# Designing a minibinder against a GrpE protein homolog

Target, a GrpE protein homolog: MRQRLMKTLEERAKQGQANFVMTLLPVLDNLNLAVKASETDSSFEHLLVGVKGTARSFEQALMNVGVEPIAAIGADFNPEFHEAVEMVETDAENDGKIVGEFARGYKFGERLLRPARVQVGKGKVQTAGE

Starting binder: SEATRRRIIRLLASTLEQVLAALIQVNADAPLFGELYNALLELVELLKVGSPEEKREVQRILEAAEREARRRGQPAAERGIREVIRRFQ

A model of the two together, with the target as the first chain:
Amino acid sequence: MRQRLMKTLEERAKQGQANFVMTLLPVLDNLNLAVKASETDSSFEHLLVGVKGTARSFEQALMNVGVEPIAAIGADFNPEFHEAVEMVETDAENDGKIVGEFARGYKFGERLLRPARVQVGKGKVQTAGE
Amino acid sequence: SEATRRRIIRLLASTLEQVLAALIQVNADAPLFGELYNALLELVELLKVGSPEEKREVQRILEAAEREARRRGQPAAERGIREVIRRFQ
């Protein structure tokens, strides 16, 4: 009885941690937008270095508390972790593979915080019946 | 361009507000508290390149957050924000 209560309380604490961490993903998104803006002109070189460092440090901070980025470009599409927002024609080698990333996804332990929003290749060679 | 520079500063200031709000909410004993505090220090350092008007806005954001931490009875956040204000000046 008491051990089951303790396990339930631990699971609720993990759920609360995941919910709070999810509210921090917009922070990382804003930092990445600032990185992109800084890359438009070489006159922002010092600012770009600083903002990139901050974005990397913040992502690492989330990883230190259990957040993991979802592998995207080069990986096989997996609807459990990825949301396909676009399909593009590719060679057979990239059929079913992620060829672009519109928004990075994250998970917290086994829990999906948000899927990666991706562009998936659709190969145009060879029927499966061969 | 100057428009792009102002956009970058606005994004960083908005990010600062979000990190401050999170710092006030998180348990001071949680590892995430220290990580948010470090992000805060990095953000204010970046924001030092802002115009005098932009820096006055950052100062207002920091001071509002300090008042909110005090209002909520969050002494670790209040002390941390006060130190950030000192470093920004």

All structures and binding effects here are computed estimates that only experiments could confirm.

## Along the first two helices

Step 1 introduced p.Leu12Val/p.Leu46Tyr, and the predicted binding outlook was strongly negative relative to the starting design, the current lead. Binder Leu12 had packed on target Val51, and binder Leu46 on Gly50 and Val51. The variant had no reliable docked arrangement. Shortening one leucine and enlarging the other may have spoiled their shared fit around Val51.

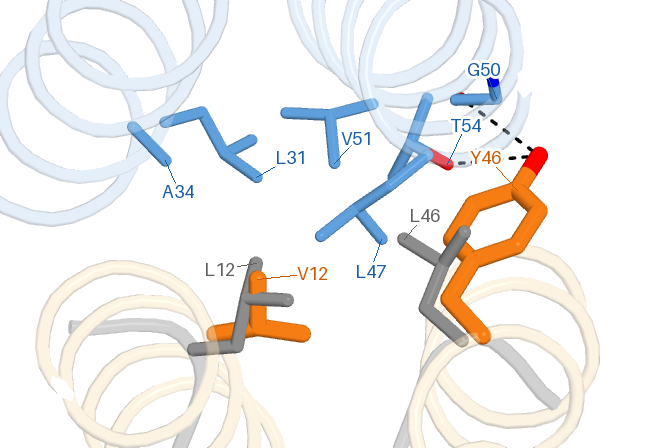
The p.Leu12Val/p.Leu46Tyr edits near target Leu47, Gly50 and Val51, with old side chains gray, new ones orange and target residues blue. In every panel, a dashed line is a polar contact in that particular model; the text goes by what most predictions agree on, which may be fewer bonds.

In step 2, the p.Val19His/p.Ala22Ile variant was dropped, with far worse predicted binding. Binder Val19 had rested on target Val27, while Ala22 only grazed target Phe20 and Leu24. No convincing complex emerged. A polar histidine may suit this greasy surface poorly, or isoleucine may have needed too much room.

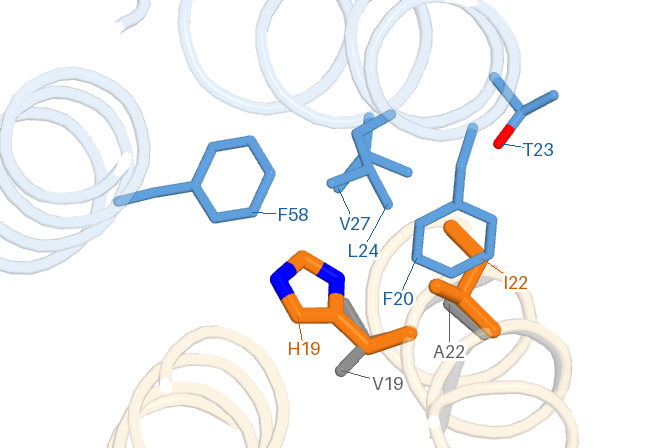
The p.Val19His/p.Ala22Ile edits beside target Phe20, Leu24 and Val27.

Step 3 set p.Leu11Met/p.Glu35Trp against the current lead, and its modelled binding was greatly inferior. Binder Leu11 had packed on target Leu33 and Ala34, and Glu35 had touched target Ala61 and hydrogen-bonded to Asn64. The variant could not be placed with confidence, and either the flexible methionine or the bulky tryptophan could have been responsible.

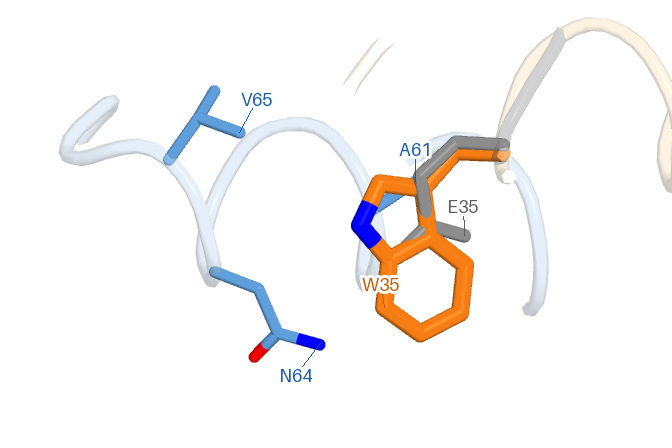
The p.Glu35Trp edit near target Ala61, Asn64 and Val65.

Computationally, the binder carrying step 4's p.Ser14Gln/p.Leu43Phe bound very unfavorably compared with the current lead. Binder Ser14 had just brushed target Asn30, as Leu43 had brushed target Leu31 and Thr54. Both replacements were larger, and the docking became uncertain, so light contact may not have meant spare room.

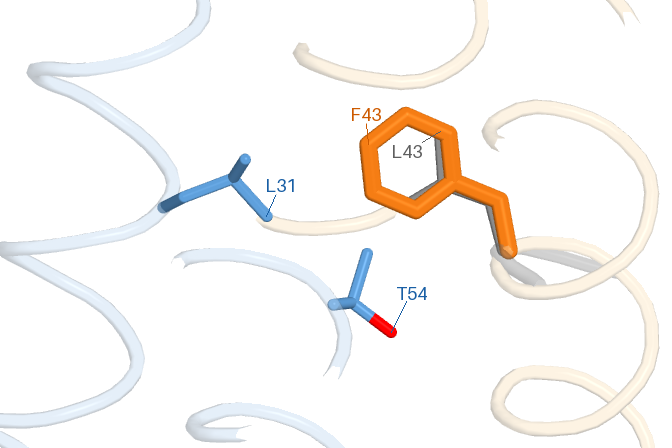
The p.Leu43Phe edit beside target Leu31 and Thr54.

## The second helix and the loop before it

For p.Glu35Lys, in step 5, the predicted binding outlook was negative. Where the binder's glutamate had met target Ala61 and Asn64, lysine gave no dependable binding arrangement. A long, positively charged side chain may be unwelcome here, though the contacts did not establish why.

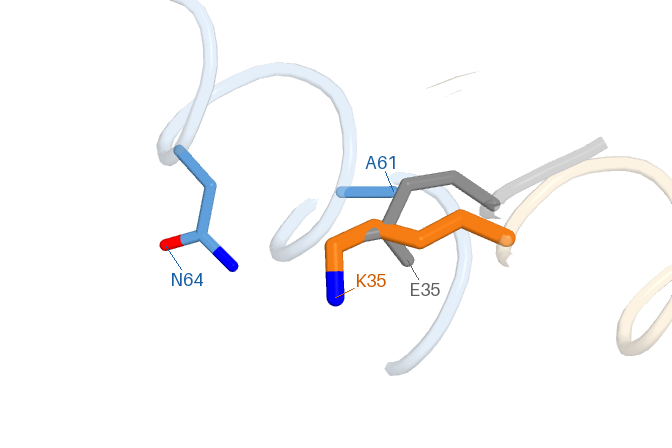
The p.Glu35Lys edit near target Ala61 and Asn64.

In step 6, the p.Glu42Ala/p.Leu43Ile variant brought no predicted gain or loss and was not kept. Binder Ala42 still packed on target Thr54 but could not make glutamate's hydrogen bond to it, and Ile43 skimmed target Leu31 and Thr54 as leucine had. Elsewhere, binder Leu46 gained contact with target Leu47, and binder Glu35 lost its bond to target Asn64. Neither hydrogen bond appeared essential.

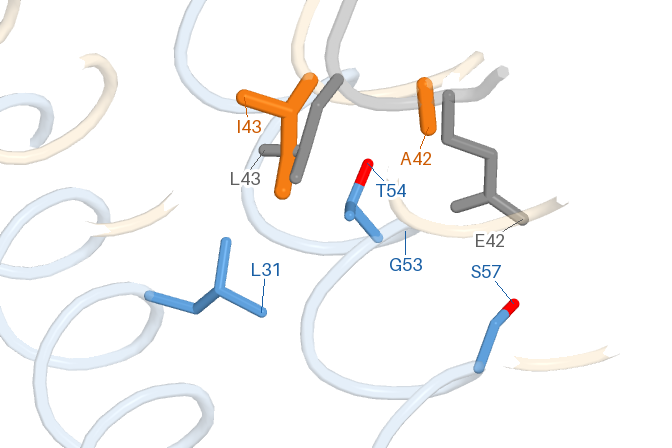
The p.Glu42Ala/p.Leu43Ile edits near target Leu31, Thr54 and Ser57.

Step 7 compared p.Glu42Asp with the current lead, and its predicted binding was superior, making it the new lead. The binder's aspartate kept the packing on target Thr54 without the hydrogen bond, and the bond from binder Glu35 to target Asn64 also disappeared. These contacts did not explain the gain. Perhaps a shorter side chain that retained the negative charge sat more comfortably here.

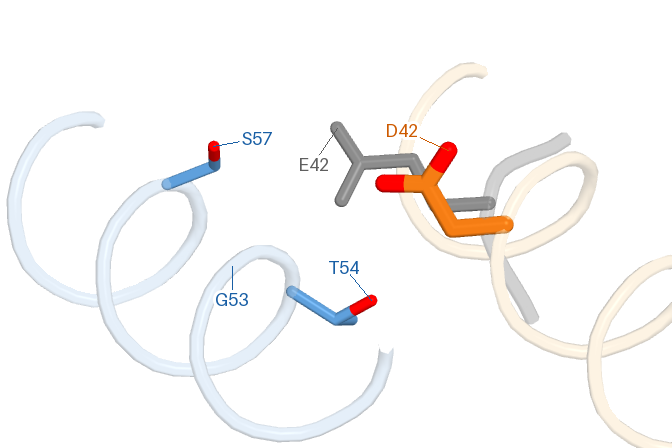
The p.Glu42Asp edit beside target Gly53, Thr54 and Ser57.

The binder carrying p.Ala30Met, in step 8, was computed to bind much less favorably than the current lead. Binder Ala30, in the loop before the second helix, had made no consistent target contact, yet the variant had no trustworthy docked position. The effect may have been indirect, with the larger side chain disturbing the loop.

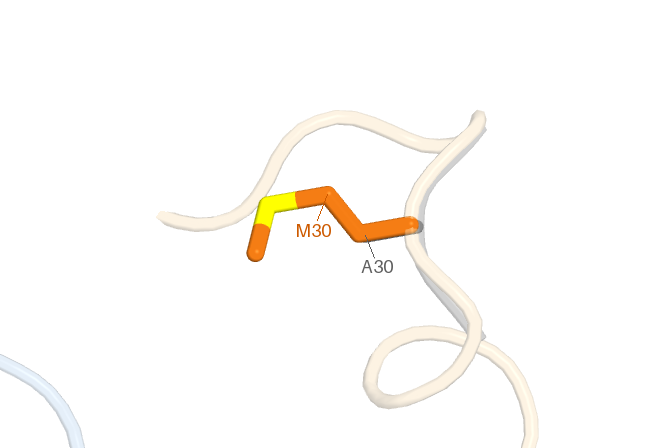
The p.Ala30Met edit, with no target residue close enough to be drawn.

## The ends of the binding face

Step 9 introduced p.Ile8Arg/p.Leu32Trp, and the computed binding outlook was strongly negative. Binder Ile8 had nestled among target Ala37, Ser38, Phe44 and Leu47, while at the opposite end binder Leu32 lay on target Phe20 and Leu24. No reliable complex was obtained. Burying arginine's charge in a mostly nonpolar patch would be costly, and tryptophan may have been too large, but the edits were not tested separately.

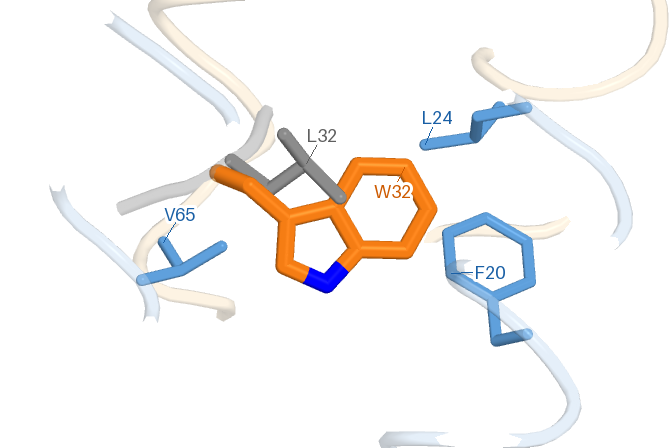
The p.Leu32Trp edit near target Phe20, Leu24 and Val65, with the variant laid onto the earlier design's pose.

In step 10, the p.Arg7Glu/p.Glu35Pro variant was a keeper, predicted to bind better, and became the current lead. Binder Arg7 had grazed target Ala37, whereas Glu7 made no lasting contact. Pro35 packed on target Ala61, as glutamate had. Binder Leu32 traded target Leu24 for Leu62, Asp42 gained a hydrogen bond to target Thr54, and Ala39 lost contact with target Phe58. Proline is often accommodated near the start of a helix and may have steadied this one, but the charge reversal at position 7 could also have contributed.

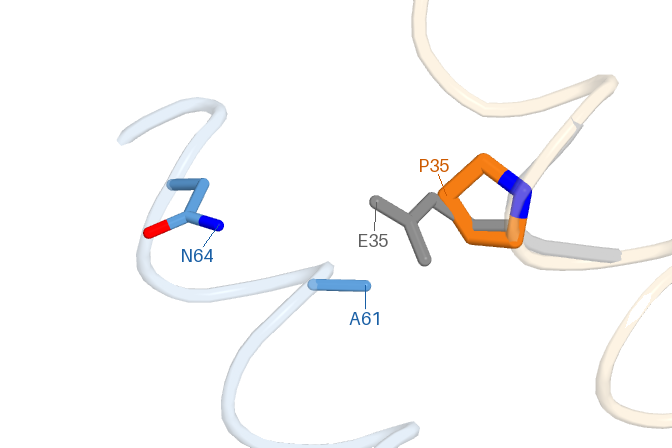
The p.Glu35Pro edit beside target Ala61 and Asn64.

Step 11 set p.Leu23Tyr/p.Val49Ile against the current lead, and its modelled binding was superior, so both edits were carried forward. Binder position 23 had no steady target contact with either side chain. Ile49, however, reached target Leu47, which the shorter valine had not. Binder Ala39 regained target Phe58, while Asp42 lost its bond to target Thr54. The added hydrophobic contact was a plausible source of the gain, although an indirect effect of tyrosine remained possible.

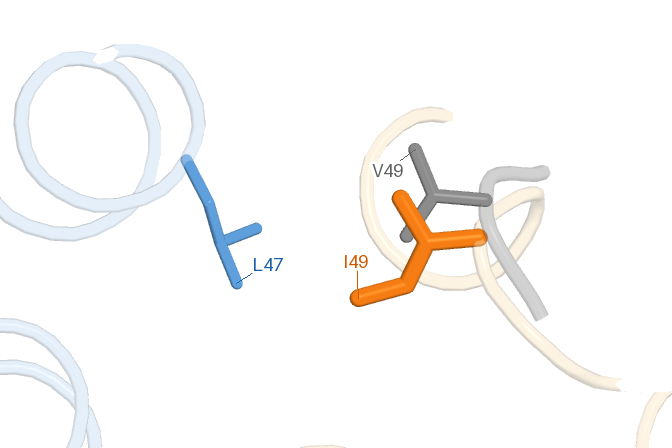
The p.Val49Ile edit next to target Leu47.

## The middle of the first helix and positions off the interface

Computationally, the binder carrying p.Leu11Ser/p.Gln59Leu, in step 12, bound far less favorably than the current lead. Binder Ser11 gave up leucine's packing on target Leu33 and Ala34 and instead hydrogen-bonded to the backbone of target Asn30. Position 59, in the binder's third helix, made no sustained target contact before or after, which pointed toward the serine.

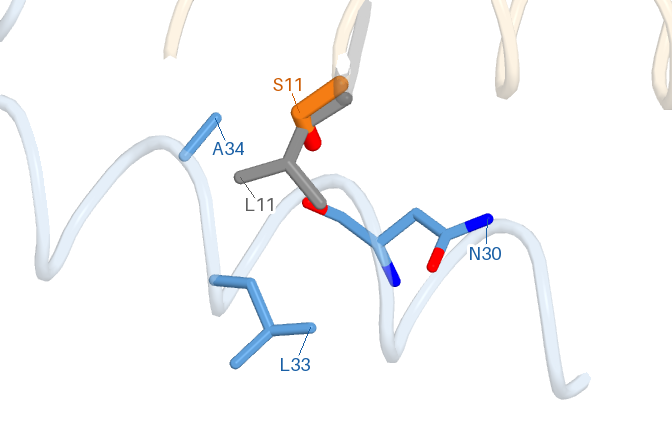
The p.Leu11Ser edit near target Asn30, Leu33 and Ala34.

Step 13 tested p.Leu11Ser alone, and the predicted binding outlook was strongly negative. The binder's serine again exchanged packing on target Leu33 and Ala34 for a bond to the Asn30 backbone. This edit was therefore sufficient for a large loss, probably because a small polar group could not cover the nonpolar surface that leucine had buried.

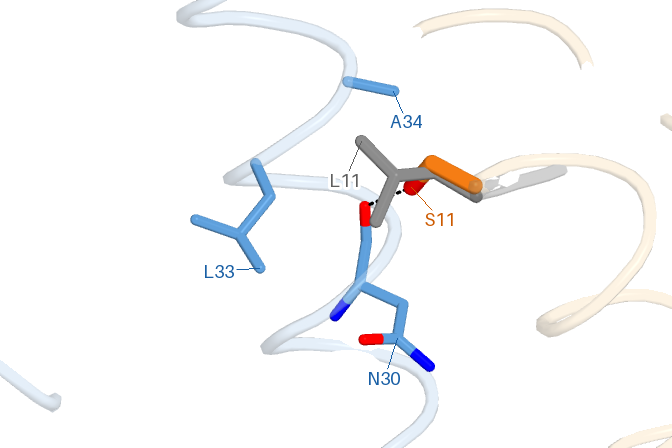
The p.Leu11Ser edit on its own, with target Asn30, Leu33 and Ala34.

In step 14, the p.Arg79Ala variant gave neither gain nor loss in predicted binding, and the current lead stayed. Neither arginine nor alanine at this position in the binder's fourth helix engaged the target steadily, consistent with the neutral result.

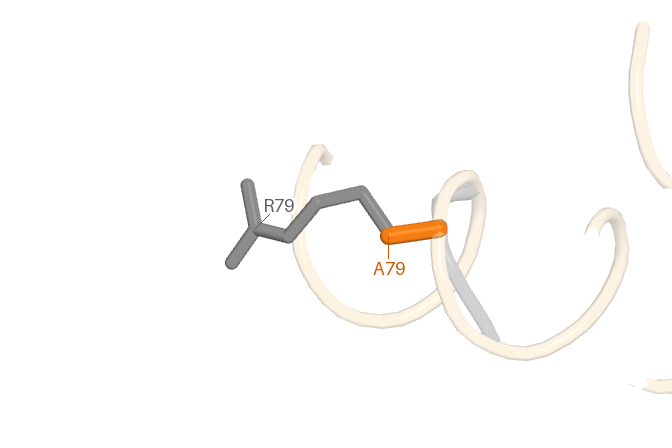
The p.Arg79Ala edit, with no target residue near enough to be shown.

Step 15 compared p.Leu11Ser/p.Ala30Met with the current lead, and its predicted binding was far inferior. Binder Leu11, which had covered target Leu33 and Ala34, was replaced along with the noncontacting Ala30, and no credible docking remained. Each edit had already been costly alone, and combining them brought no rescue.

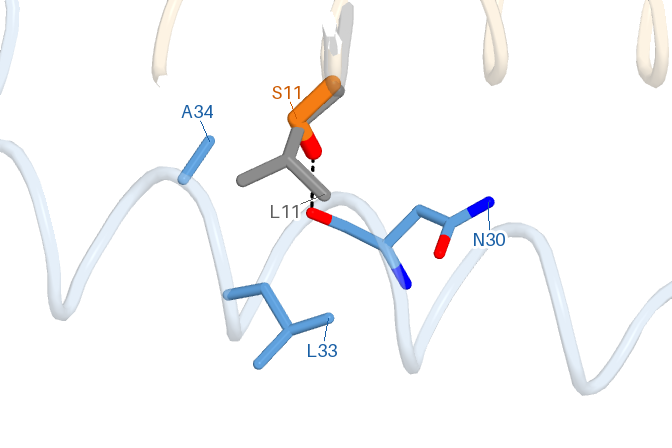
The p.Leu11Ser edit from the pair with p.Ala30Met, beside target Asn30, Leu33 and Ala34.

The binder carrying p.Leu11Ser/p.Ala28Pro, in step 16, was computed to bind very unfavorably compared with the current lead. Binder Ser11 only brushed target Asn30 and Ala34, and binder Ile8 lost contact with target Ser38. Loop position 28 had no steady target contact as alanine or proline. The missing leucine could account for the loss, leaving proline's own effect unknown.

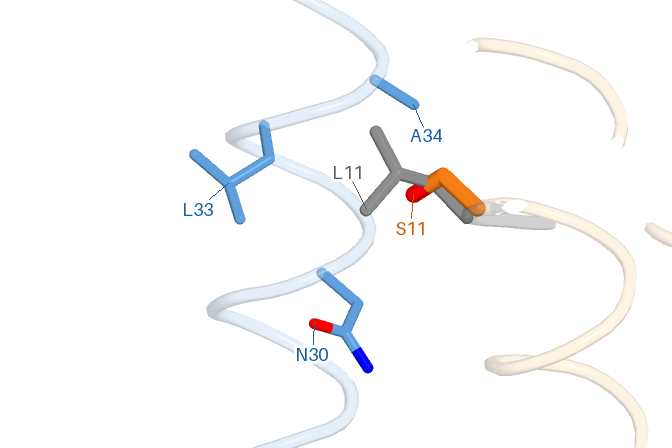
The p.Leu11Ser edit from the pair with p.Ala28Pro, near target Asn30, Leu33 and Ala34.

For p.Ser14Thr, in step 17, the predicted binding outlook was neutral, and the edit was not kept. The binder's threonine touched target Asn30 as lightly as serine had, so its extra methyl group apparently added little.

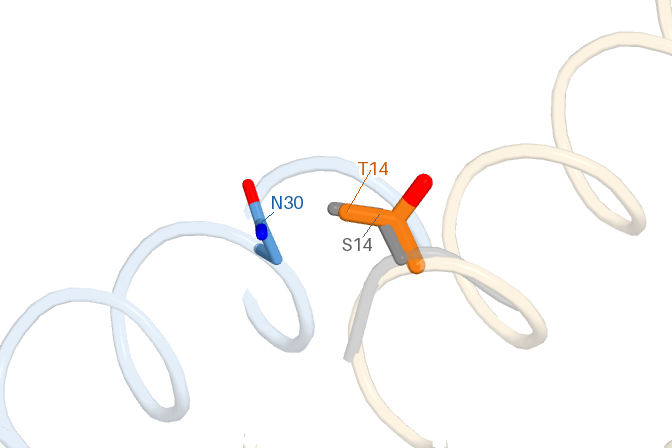
The p.Ser14Thr edit beside target Asn30.

## The interface as a whole

The best design was the lead from step 11, carrying p.Arg7Glu/p.Leu23Tyr/p.Glu35Pro/p.Glu42Asp/p.Val49Ile. It was predicted to bind far better than the starting design, with a confidently modelled interface.

Final binder: SEATRREIIRLLASTLEQVLAAYIQVNADAPLFGPLYNALLDLVELLKIGSPEEKREVQRILEAAEREARRRGQPAAERGIREVIRRFQ

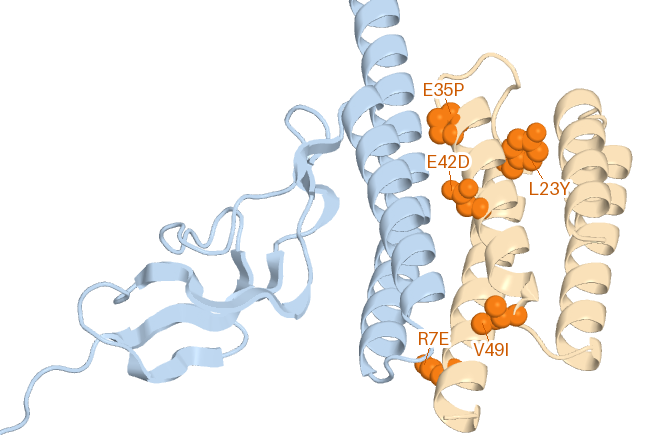
The whole final complex, with the target pale blue, the binder pale orange and the side chains that differ from the start as orange spheres.

The predictions favored a largely hydrophobic face built from the binder's first two helices. On the first, Ile8 fitted among target Ala37, Ser38, Phe44 and Leu47, Leu11 covered target Leu33 and Ala34, and Thr15 and Val19 met target Val27. Binder Gln18 added a hydrogen bond to target Asn30. On the second, Leu32 contacted target Phe20, Ala61, Leu62 and Val65, Leu36 and Ala39 lay on target Phe58, and Leu46 covered target Leu47, Gly50 and Val51.

The clearest predicted preferences, from single edits, were for leucine over serine at binder position 11, alanine over methionine at 30, and the shorter acid at 42, facing target Thr54. Proline at 35 and isoleucine at 49 were also favored, but only alongside Glu7 and Tyr23, respectively.

The predictions argued against lysine at binder position 35 and, less certainly because the edits came in pairs, against charged or polar residues at 8 and 19 and aromatic bulk at 32, 35, 43 and 46. Overall, they favored close packing by moderately sized nonpolar side chains over trading that packing for a hydrogen bond.